The target is diadenosine tetraphosphate hydrolase from Leptospira.

Target sequence: MSKPFSADSLQHGNRKQKLLWKDLNEHSILNKLVDYNPFLAGTIPLDIDHGKSDVDILCEYSERKEFVSSLESSFDNLEGFEIIERYFQELPSILCRFKTEKFEYEIFAQTLPVSQQMGYVHFTIEGKILSIAGSEFKERIQTLKRDGWKTEEAFCKLLGVREDPYEFLFGLNFFPPENLIKFVLKSEFFLKKDK

Starting binder: DEDEDEDEDEDEKEMLRLAIQIYDEVARLLMESGGEFAEELREMLEELNELISLILDGEVSREIRREIKRLSRLFKEFVREVRQRRRRRRRQ

Here is the predicted structure of the unmutated complex.
């Protein structure tokens, strides 16, 4: 996977992805977040969501009060609007939720650049693994998700990894492409495929 | 590493898992350090990348095992130094 992900690619994807692309544009969601480097993450862009319609957007901010005010002015008229401020990994974090008629949105923001956030790193490595492993692997992820597995746990289950899923996948994101390809194709999923 | 009677297939899998675990820990510290010690941490990642590539190609040897254990010990000592420096800064 050599191209950076773009929300515009949703318009050429599956049915839910096309619906999301339209909903994002109808409500100008990403445009309203433009000053905060918005990144569409989560399971829908990866085509591994199961029944849940949460749309995950990552943001970065520098001034908390300005960011909160921007969220309020942009989204407080939408159903279910709420802002929750918490610490995540010892960093201040802001969670913003709201709904449109078709989707539930969750914006997660930190002062950390988006490319360094756990959600971004996991999204990126999960996309790389799916690209290498192919459609059967993806279908098995979808099945595990329907059975209630969290995304990172599902990936590590199929790969045969017994270490902590969040930490393990974090490290894989920094593998040179050759090592990642070798690791995936020699993983438990591919060894058991001939049985 | 000193027990030579172990199943070599199991040793190979454990060696790979250990190397990747260390890789992940080094990568995380590199990201979290904000550039502090970046040269040292990148050097460790390069060494681990080479060892992992060899293991994935099916090359397993006592030398590779020893290098992985050396890097593990080196990294643990490194983390100790980083934590001691951060504790001194907090007290100031």
């Amino acid at each position: 996977m050599s191209k950076p992900f773009s929300a515009d690619s949703l318009q050429h994807g599956n049915r839910k992805q096309k619906l999301l692309w339209k909903d994002l544009n109808e409500h100008s969601i990403l445009n309203k977040l433009v000053d905060y480097n918005p990144f569409l993450a989560g399971t829908i862009p990866l085509d591994i969501d199961h029944g849940k319609s949460d749309v995950d957007i990552l943001c970065e901010y520098s001034e908390r009060k300005e960011f909160v005010s921007s969220l309020e002015s942009s989204f407080d008229n939408l159903e279910g609007f709420e802002i929750i401020e918490r610490y995540f990994q010892e960093l201040p974090s802001i969670l913003c939720r709201f709904k449109t008629e078709k989707f539930e949105y969750e914006i997660f923001a930190q002062t950390l650049p988006v490319s360094q956030q756990m959600g971004y790193v996991h999204f990126t490595i999960e996309g790389k693994i799916l690209s290498i492993a192919g459609s059967e692997f993806k279908e098995r992820i979808q099945t595990l998700k329907r059975d209630g597995w969290k995304t990172e746990e599902a990936f590590c289950k199929l790969l045969g990894v017994r270490e902590d899923p969040y930490e393990f996948l974090f490290g894989l994101n920094f593998f040179p492409p050759e090592n990642l390809i070798k690791f995936v194709l020699k993983s438990e999923f591919f060894l058991k495929k001939d049985k | 590493d000193e027990d030579e009677d172990e199943d070599e297939d199991e040793d190979e899998k454990e060696m790979l898992r250990l190397a990747i675990q260390i890789y992940d820990e080094v990568a995380r510290l590199l990201m979290e350090s904000g550039g502090e010690f970046a040269e040292e941490l990148r050097e460790m990642l390069e060494e681990l990348n080479e060892l992992i590539s060899l293991i994935l190609d099916g090359e397993v040897s006592r030398e590779i095992r020893r290098e992985i254990k050396r890097l593990s010990r080196l990294f643990k000592e490194f983390v100790r130094e980083v934590r001691q420096r951060r504790r001194r800064r907090r007290r100031q």

All structures and effects described here are predictions from a structural model, and none has been measured.

The first variant makes the change N49Y in the binder's second helix, where N49 rests against target P176 and hydrogen bonds to the backbone of target N179. N49Y leaves the predicted hold on the target looser than that of the starting design, which remains the incumbent. The model cannot place this variant reliably, so its contacts are unknown. A tyrosine ring may be too bulky for a spot where a short amide reaches the backbone.

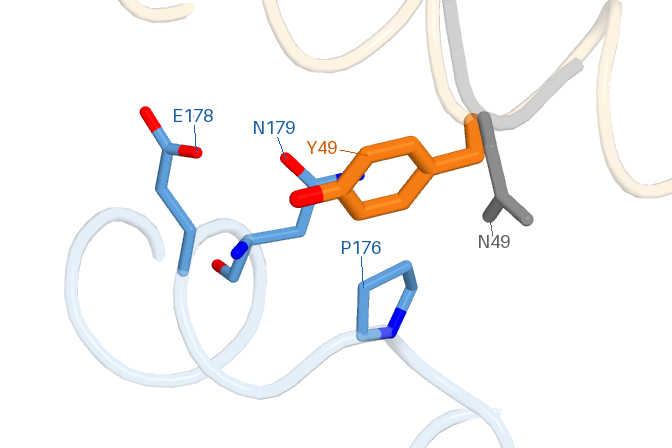
N49Y laid onto the earlier design's pose near target P176, E178 and N179, with the old side chain gray, the new one orange and target residues blue. Dashes in these pictures mark polar contacts in a single prediction; the text goes by what most predictions agree on, which may be fewer bonds.

One helical turn along, S53H replaces a binder serine that hydrogen bonds to target K182. If S53H is introduced, binding is predicted to weaken, so the incumbent stays. Again no dependable pose emerges. The larger, rigid histidine may be unable to meet the lysine as the small hydroxyl does.

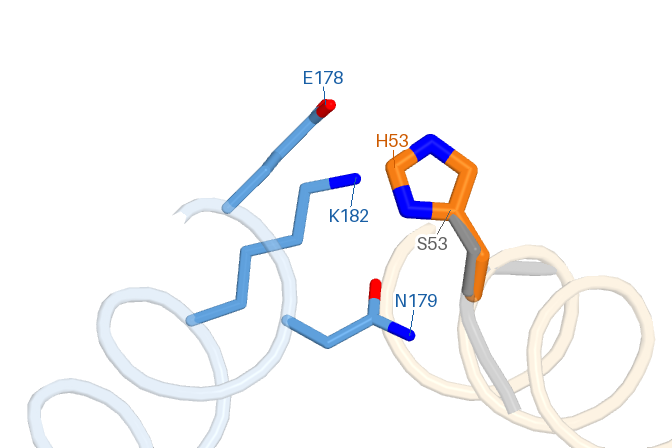
S53H laid onto the earlier design's pose near target E178, N179 and K182.

D24N lies in the binder's first helix, where D24 sits against target G171 and close to the negative charge of target E167. In simulations of the complex, the D24N variant is predicted to bind far more favorably, and it becomes the incumbent. N24 keeps the G171 contact and hydrogen bonds to the backbone of E167, while binder R28 comes away from target F170. Asparagine is nearly the shape of aspartate but neutral, so it probably relieves the repulsion without disturbing the fit.

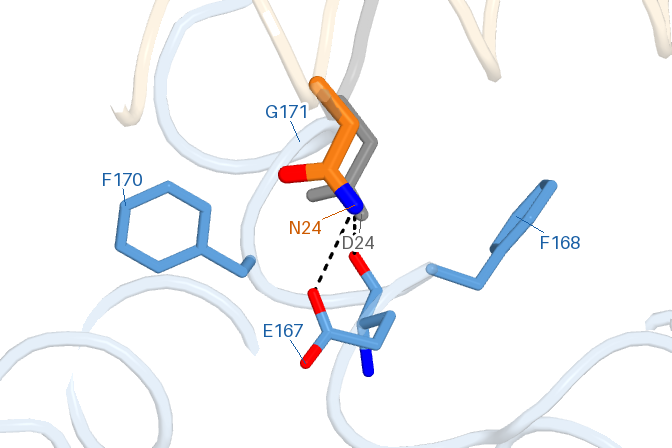
D24N with target E167, F168, F170 and G171.

Back in the second helix, D57W replaces the binder aspartate that forms a salt bridge with target K182. With D57W, the binder is expected to bind much less tightly, and the change is dropped. The tryptophan lies against target E178 and K182, and binder R90 gains a salt bridge with target E90. However, binder S53 loses its hydrogen bond to K182, and binder L16 loses contact with target F183. The new contacts seem a poor substitute for the polar partners of that lysine.

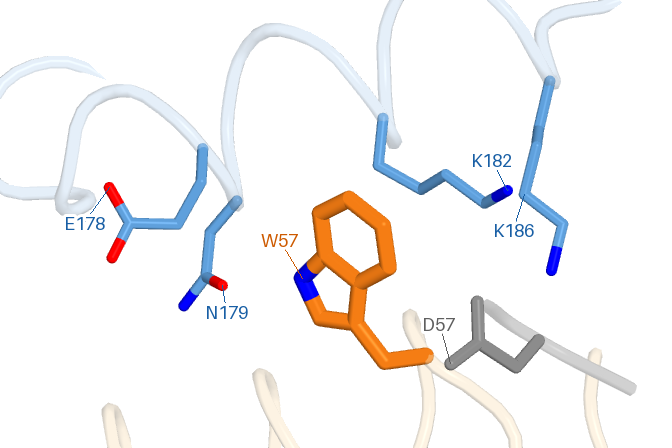
D57W with target E178, N179, K182 and K186.

A27V enlarges a first-helix alanine that touches target F174. Introduce A27V and what you get is a predicted improvement in binding, making this variant the incumbent. The valine contacts target F170 as well as F174, and its extra methyl groups plausibly fill space beside these rings. Binder N24 loses its hydrogen bond to the backbone of target E167, which suggests that the earlier gain owes more to removing the charge than to that bond.

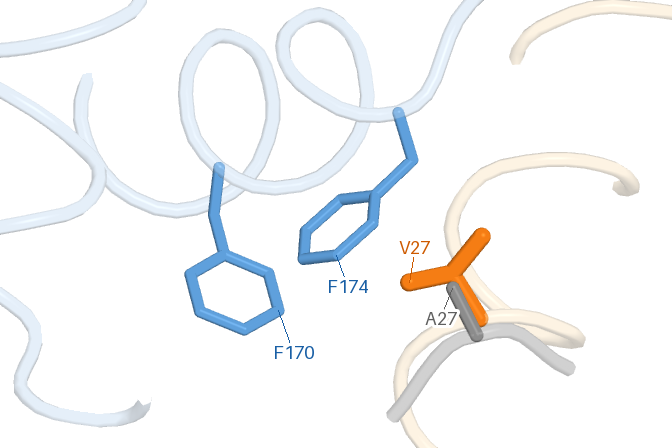
A27V with target F170 and F174.

E32D shortens a first-helix glutamate that has no lasting contact with the target. It leaves the computed hold about as it was, and the incumbent is retained. The aspartate also stays clear of the target and carries the same charge, so the interface has little reason to respond.

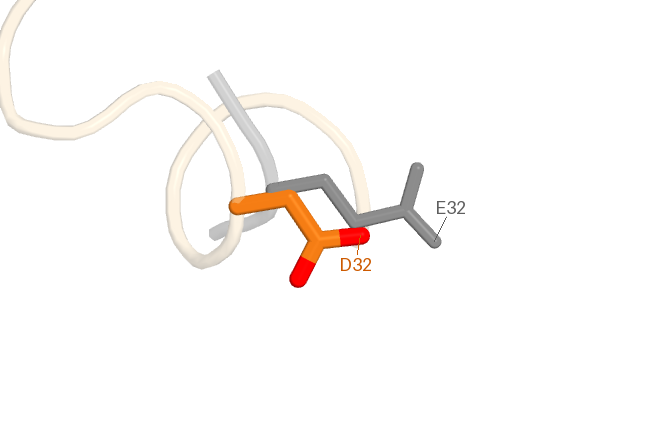
E32D, with no target residue near enough to draw.

S53Q returns to the binder serine that hydrogen bonds to target K182. If glutamine goes in here, the model predicts weaker binding, and the serine stays. Q53 only grazes target N179 and K182, and the hydrogen bond is gone. Histidine and glutamine can both form hydrogen bonds, yet both fare worse, so this position seems to need a side chain that is short as well as polar.

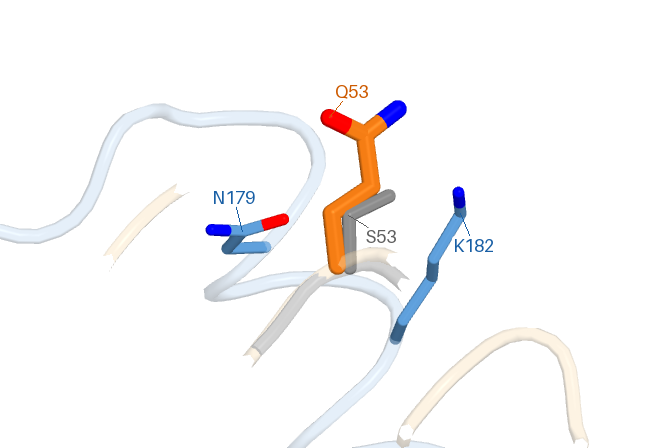
S53Q with target N179 and K182.

The next variant combines D3S, M15L and Y23H in the first helix. Binder D3 and M15 make no sustained target contact, whereas Y23 lies against target F174 and F175 and hydrogen bonds to the backbone of F174. In simulations, this variant is predicted to bind more favorably than the incumbent and takes its place, carrying all three changes forward. S3 and L15 remain off the interface. H23 still touches both phenylalanines but lacks the hydrogen bond, and binder V27 loses contact with target F170. These contacts do not explain the gain, and no single change can be credited with it.

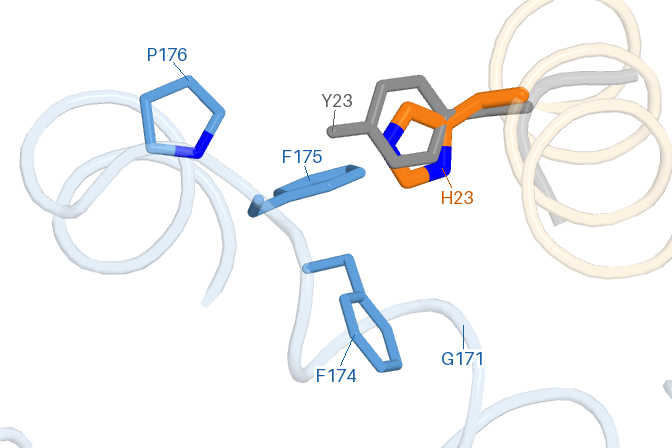
Y23H with target G171, F174, F175 and P176.

E25K, E32D and R89A come together, the first two in the binder's first helix and the other in its third. None of the original residues engages the target consistently. With these changes, the binder is expected to bind about as tightly, so the incumbent stands. The replacements make no lasting contacts either, which is probably why even a charge reversal is tolerated.

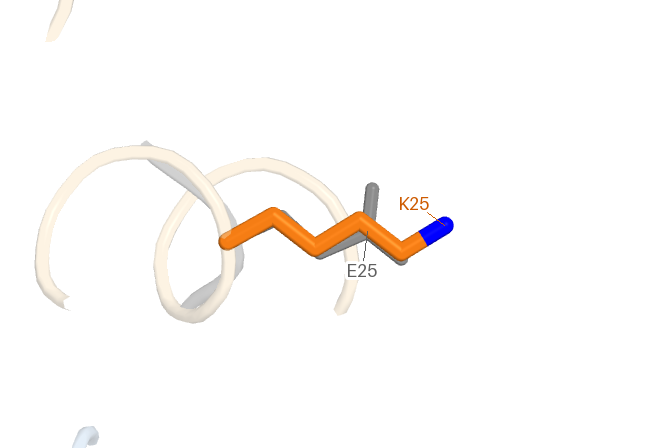
E25K, with no target residue near enough to draw.

M31L alters a first-helix methionine that rests on target F174. Introduce M31L and what you get is no real shift in predicted binding, so methionine is kept. The leucine touches target F170 in addition to F174. The two hydrophobic side chains are similar in size and appear to serve equally well, so an extra contact need not bring a gain.

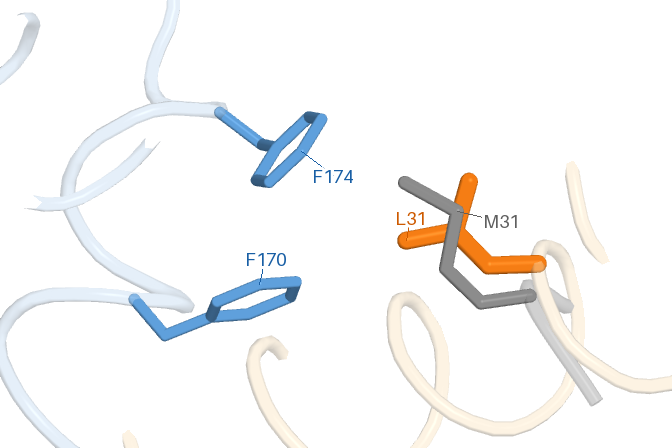
M31L with target F170 and F174.

E12A trims a first-helix glutamate that forms a salt bridge with target K186 in the incumbent. E12A leaves the modelled grip essentially unchanged and is not adopted. The alanine has no persistent contact with the target. The lost bridge may be exposed to water, which competes for both charges and makes their pairing worth little.

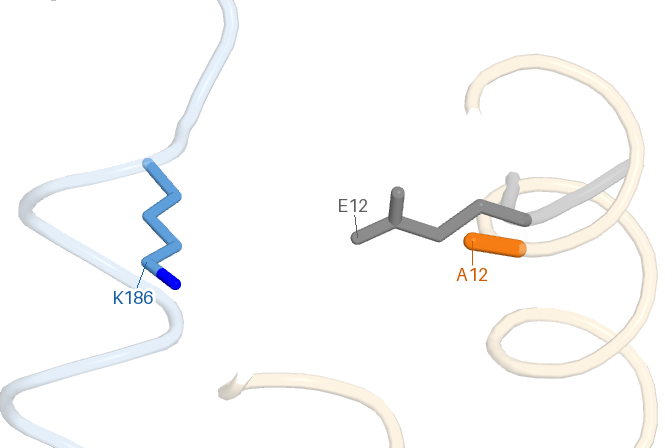
E12A with target K186.

L56V lies in the second helix, where the binder's leucine nestles against target N179, K182 and F183 and makes a backbone hydrogen bond with target K186. If L56V is introduced, binding is predicted to weaken sharply, and the incumbent stays. Valine keeps the K182 contact and the hydrogen bond but no longer reaches N179 or F183. The shorter side chain likely leaves a gap, and its branching near the backbone also suits a helix less well.

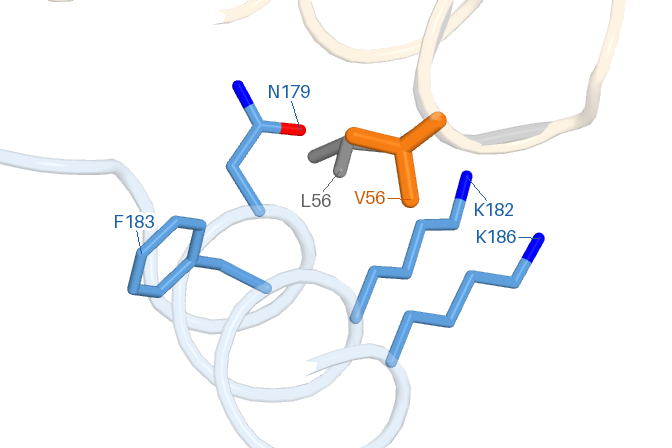
L56V with target N179, K182, F183 and K186.

Another variant joins E32D and R89A with E46D in the second helix, all at binder positions without regular target contact. In simulations, its computed binding is about as favorable as that of the incumbent, which remains in place. The new residues stay off the target too. Binder R28 regains contact with target F170, to no evident benefit.

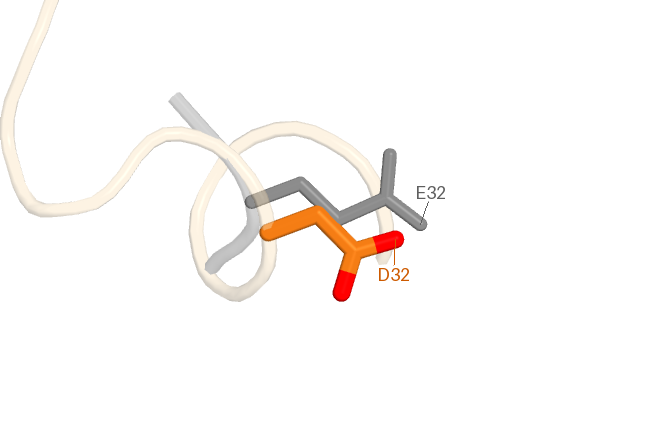
E32D in this combination, with no target residue near enough to draw.

R17M, V60Y and R89A are then made together. Binder R17, in the first helix, forms a salt bridge with target E163, while V60, in a loop, and R89 have no stable target contact. With this set, the binder is expected to bind roughly as tightly, and none of it is carried forward. M17 gives up the bridge and leans on target F168, while Y60 and A89 remain uninvolved. Hydrophobic contact may offset the lost charge pair, though the combination prevents a firm reading.

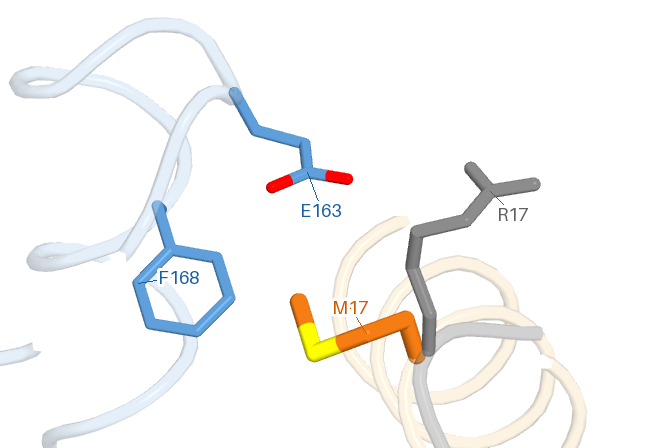
R17M with target E163 and F168.

Q21R puts a positive charge at a first-helix position where glutamine has no sustained target contact. Introduce Q21R and what you get is much the same predicted binding, leaving the incumbent in place. The arginine merely brushes target E163, probably too fleetingly for the opposite charges to add much.

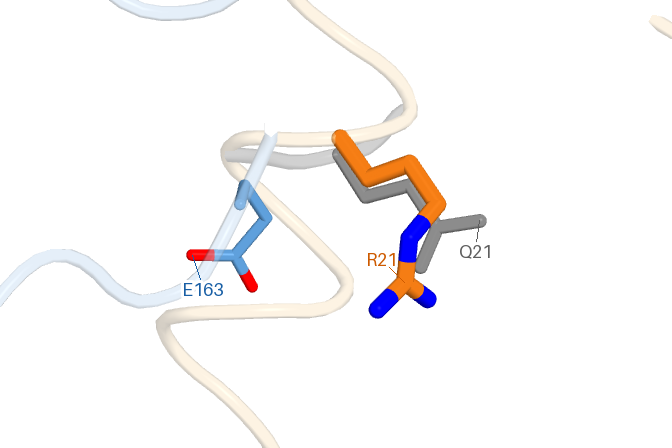
Q21R with target E163.

The best design overall carries D3S, M15L, Y23H, D24N and A27V. It is predicted to bind far better than the starting design, and the model is confident of its interface.

Final binder: DESEDEDEDEDEKELLRLAIQIHNEVVRLLMESGGEFAEELREMLEELNELISLILDGEVSREIRREIKRLSRLFKEFVREVRQRRRRRRRQ

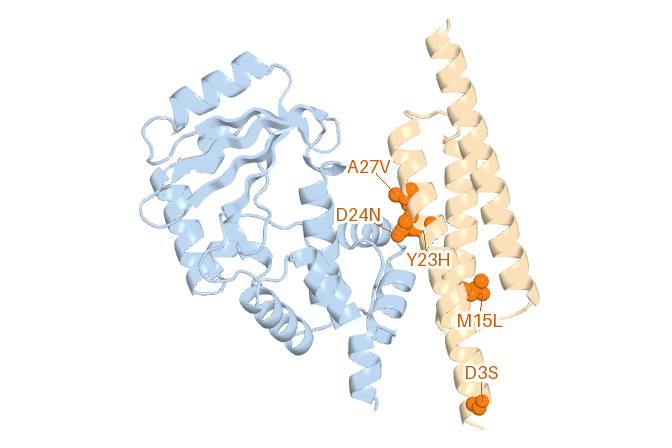
The whole final complex, with the target pale blue, the binder pale orange and the side chains that differ from the start as orange spheres.

On this target, the predictions favor a binder that covers a phenylalanine-rich surface with well-fitted side chains. Binder I20 lies against target F168, F175 and F183, and I52 against F175, though neither was varied. Binder H23, V27 and M31 gather around target F174. Position 23 accommodates a ring without needing tyrosine's hydrogen bond, position 27 prefers valine to alanine, and position 31 accepts methionine or leucine. Position 56 needs the reach of leucine toward target N179 and F183.

Among the polar positions, the predictions favor a neutral asparagine at binder position 24, near target E167 and G171, and a short amide at 49 for the backbone of target N179. Target K182 is best served by a small hydroxyl at binder position 53 and an acid at 57. The salt bridges from binder E12 and R17 look dispensable, while the one from binder R28 to target E167 is untested. The things to avoid are a negative charge at position 24, bulkier replacements at 49, 53 and 57, and a shorter side chain at 56.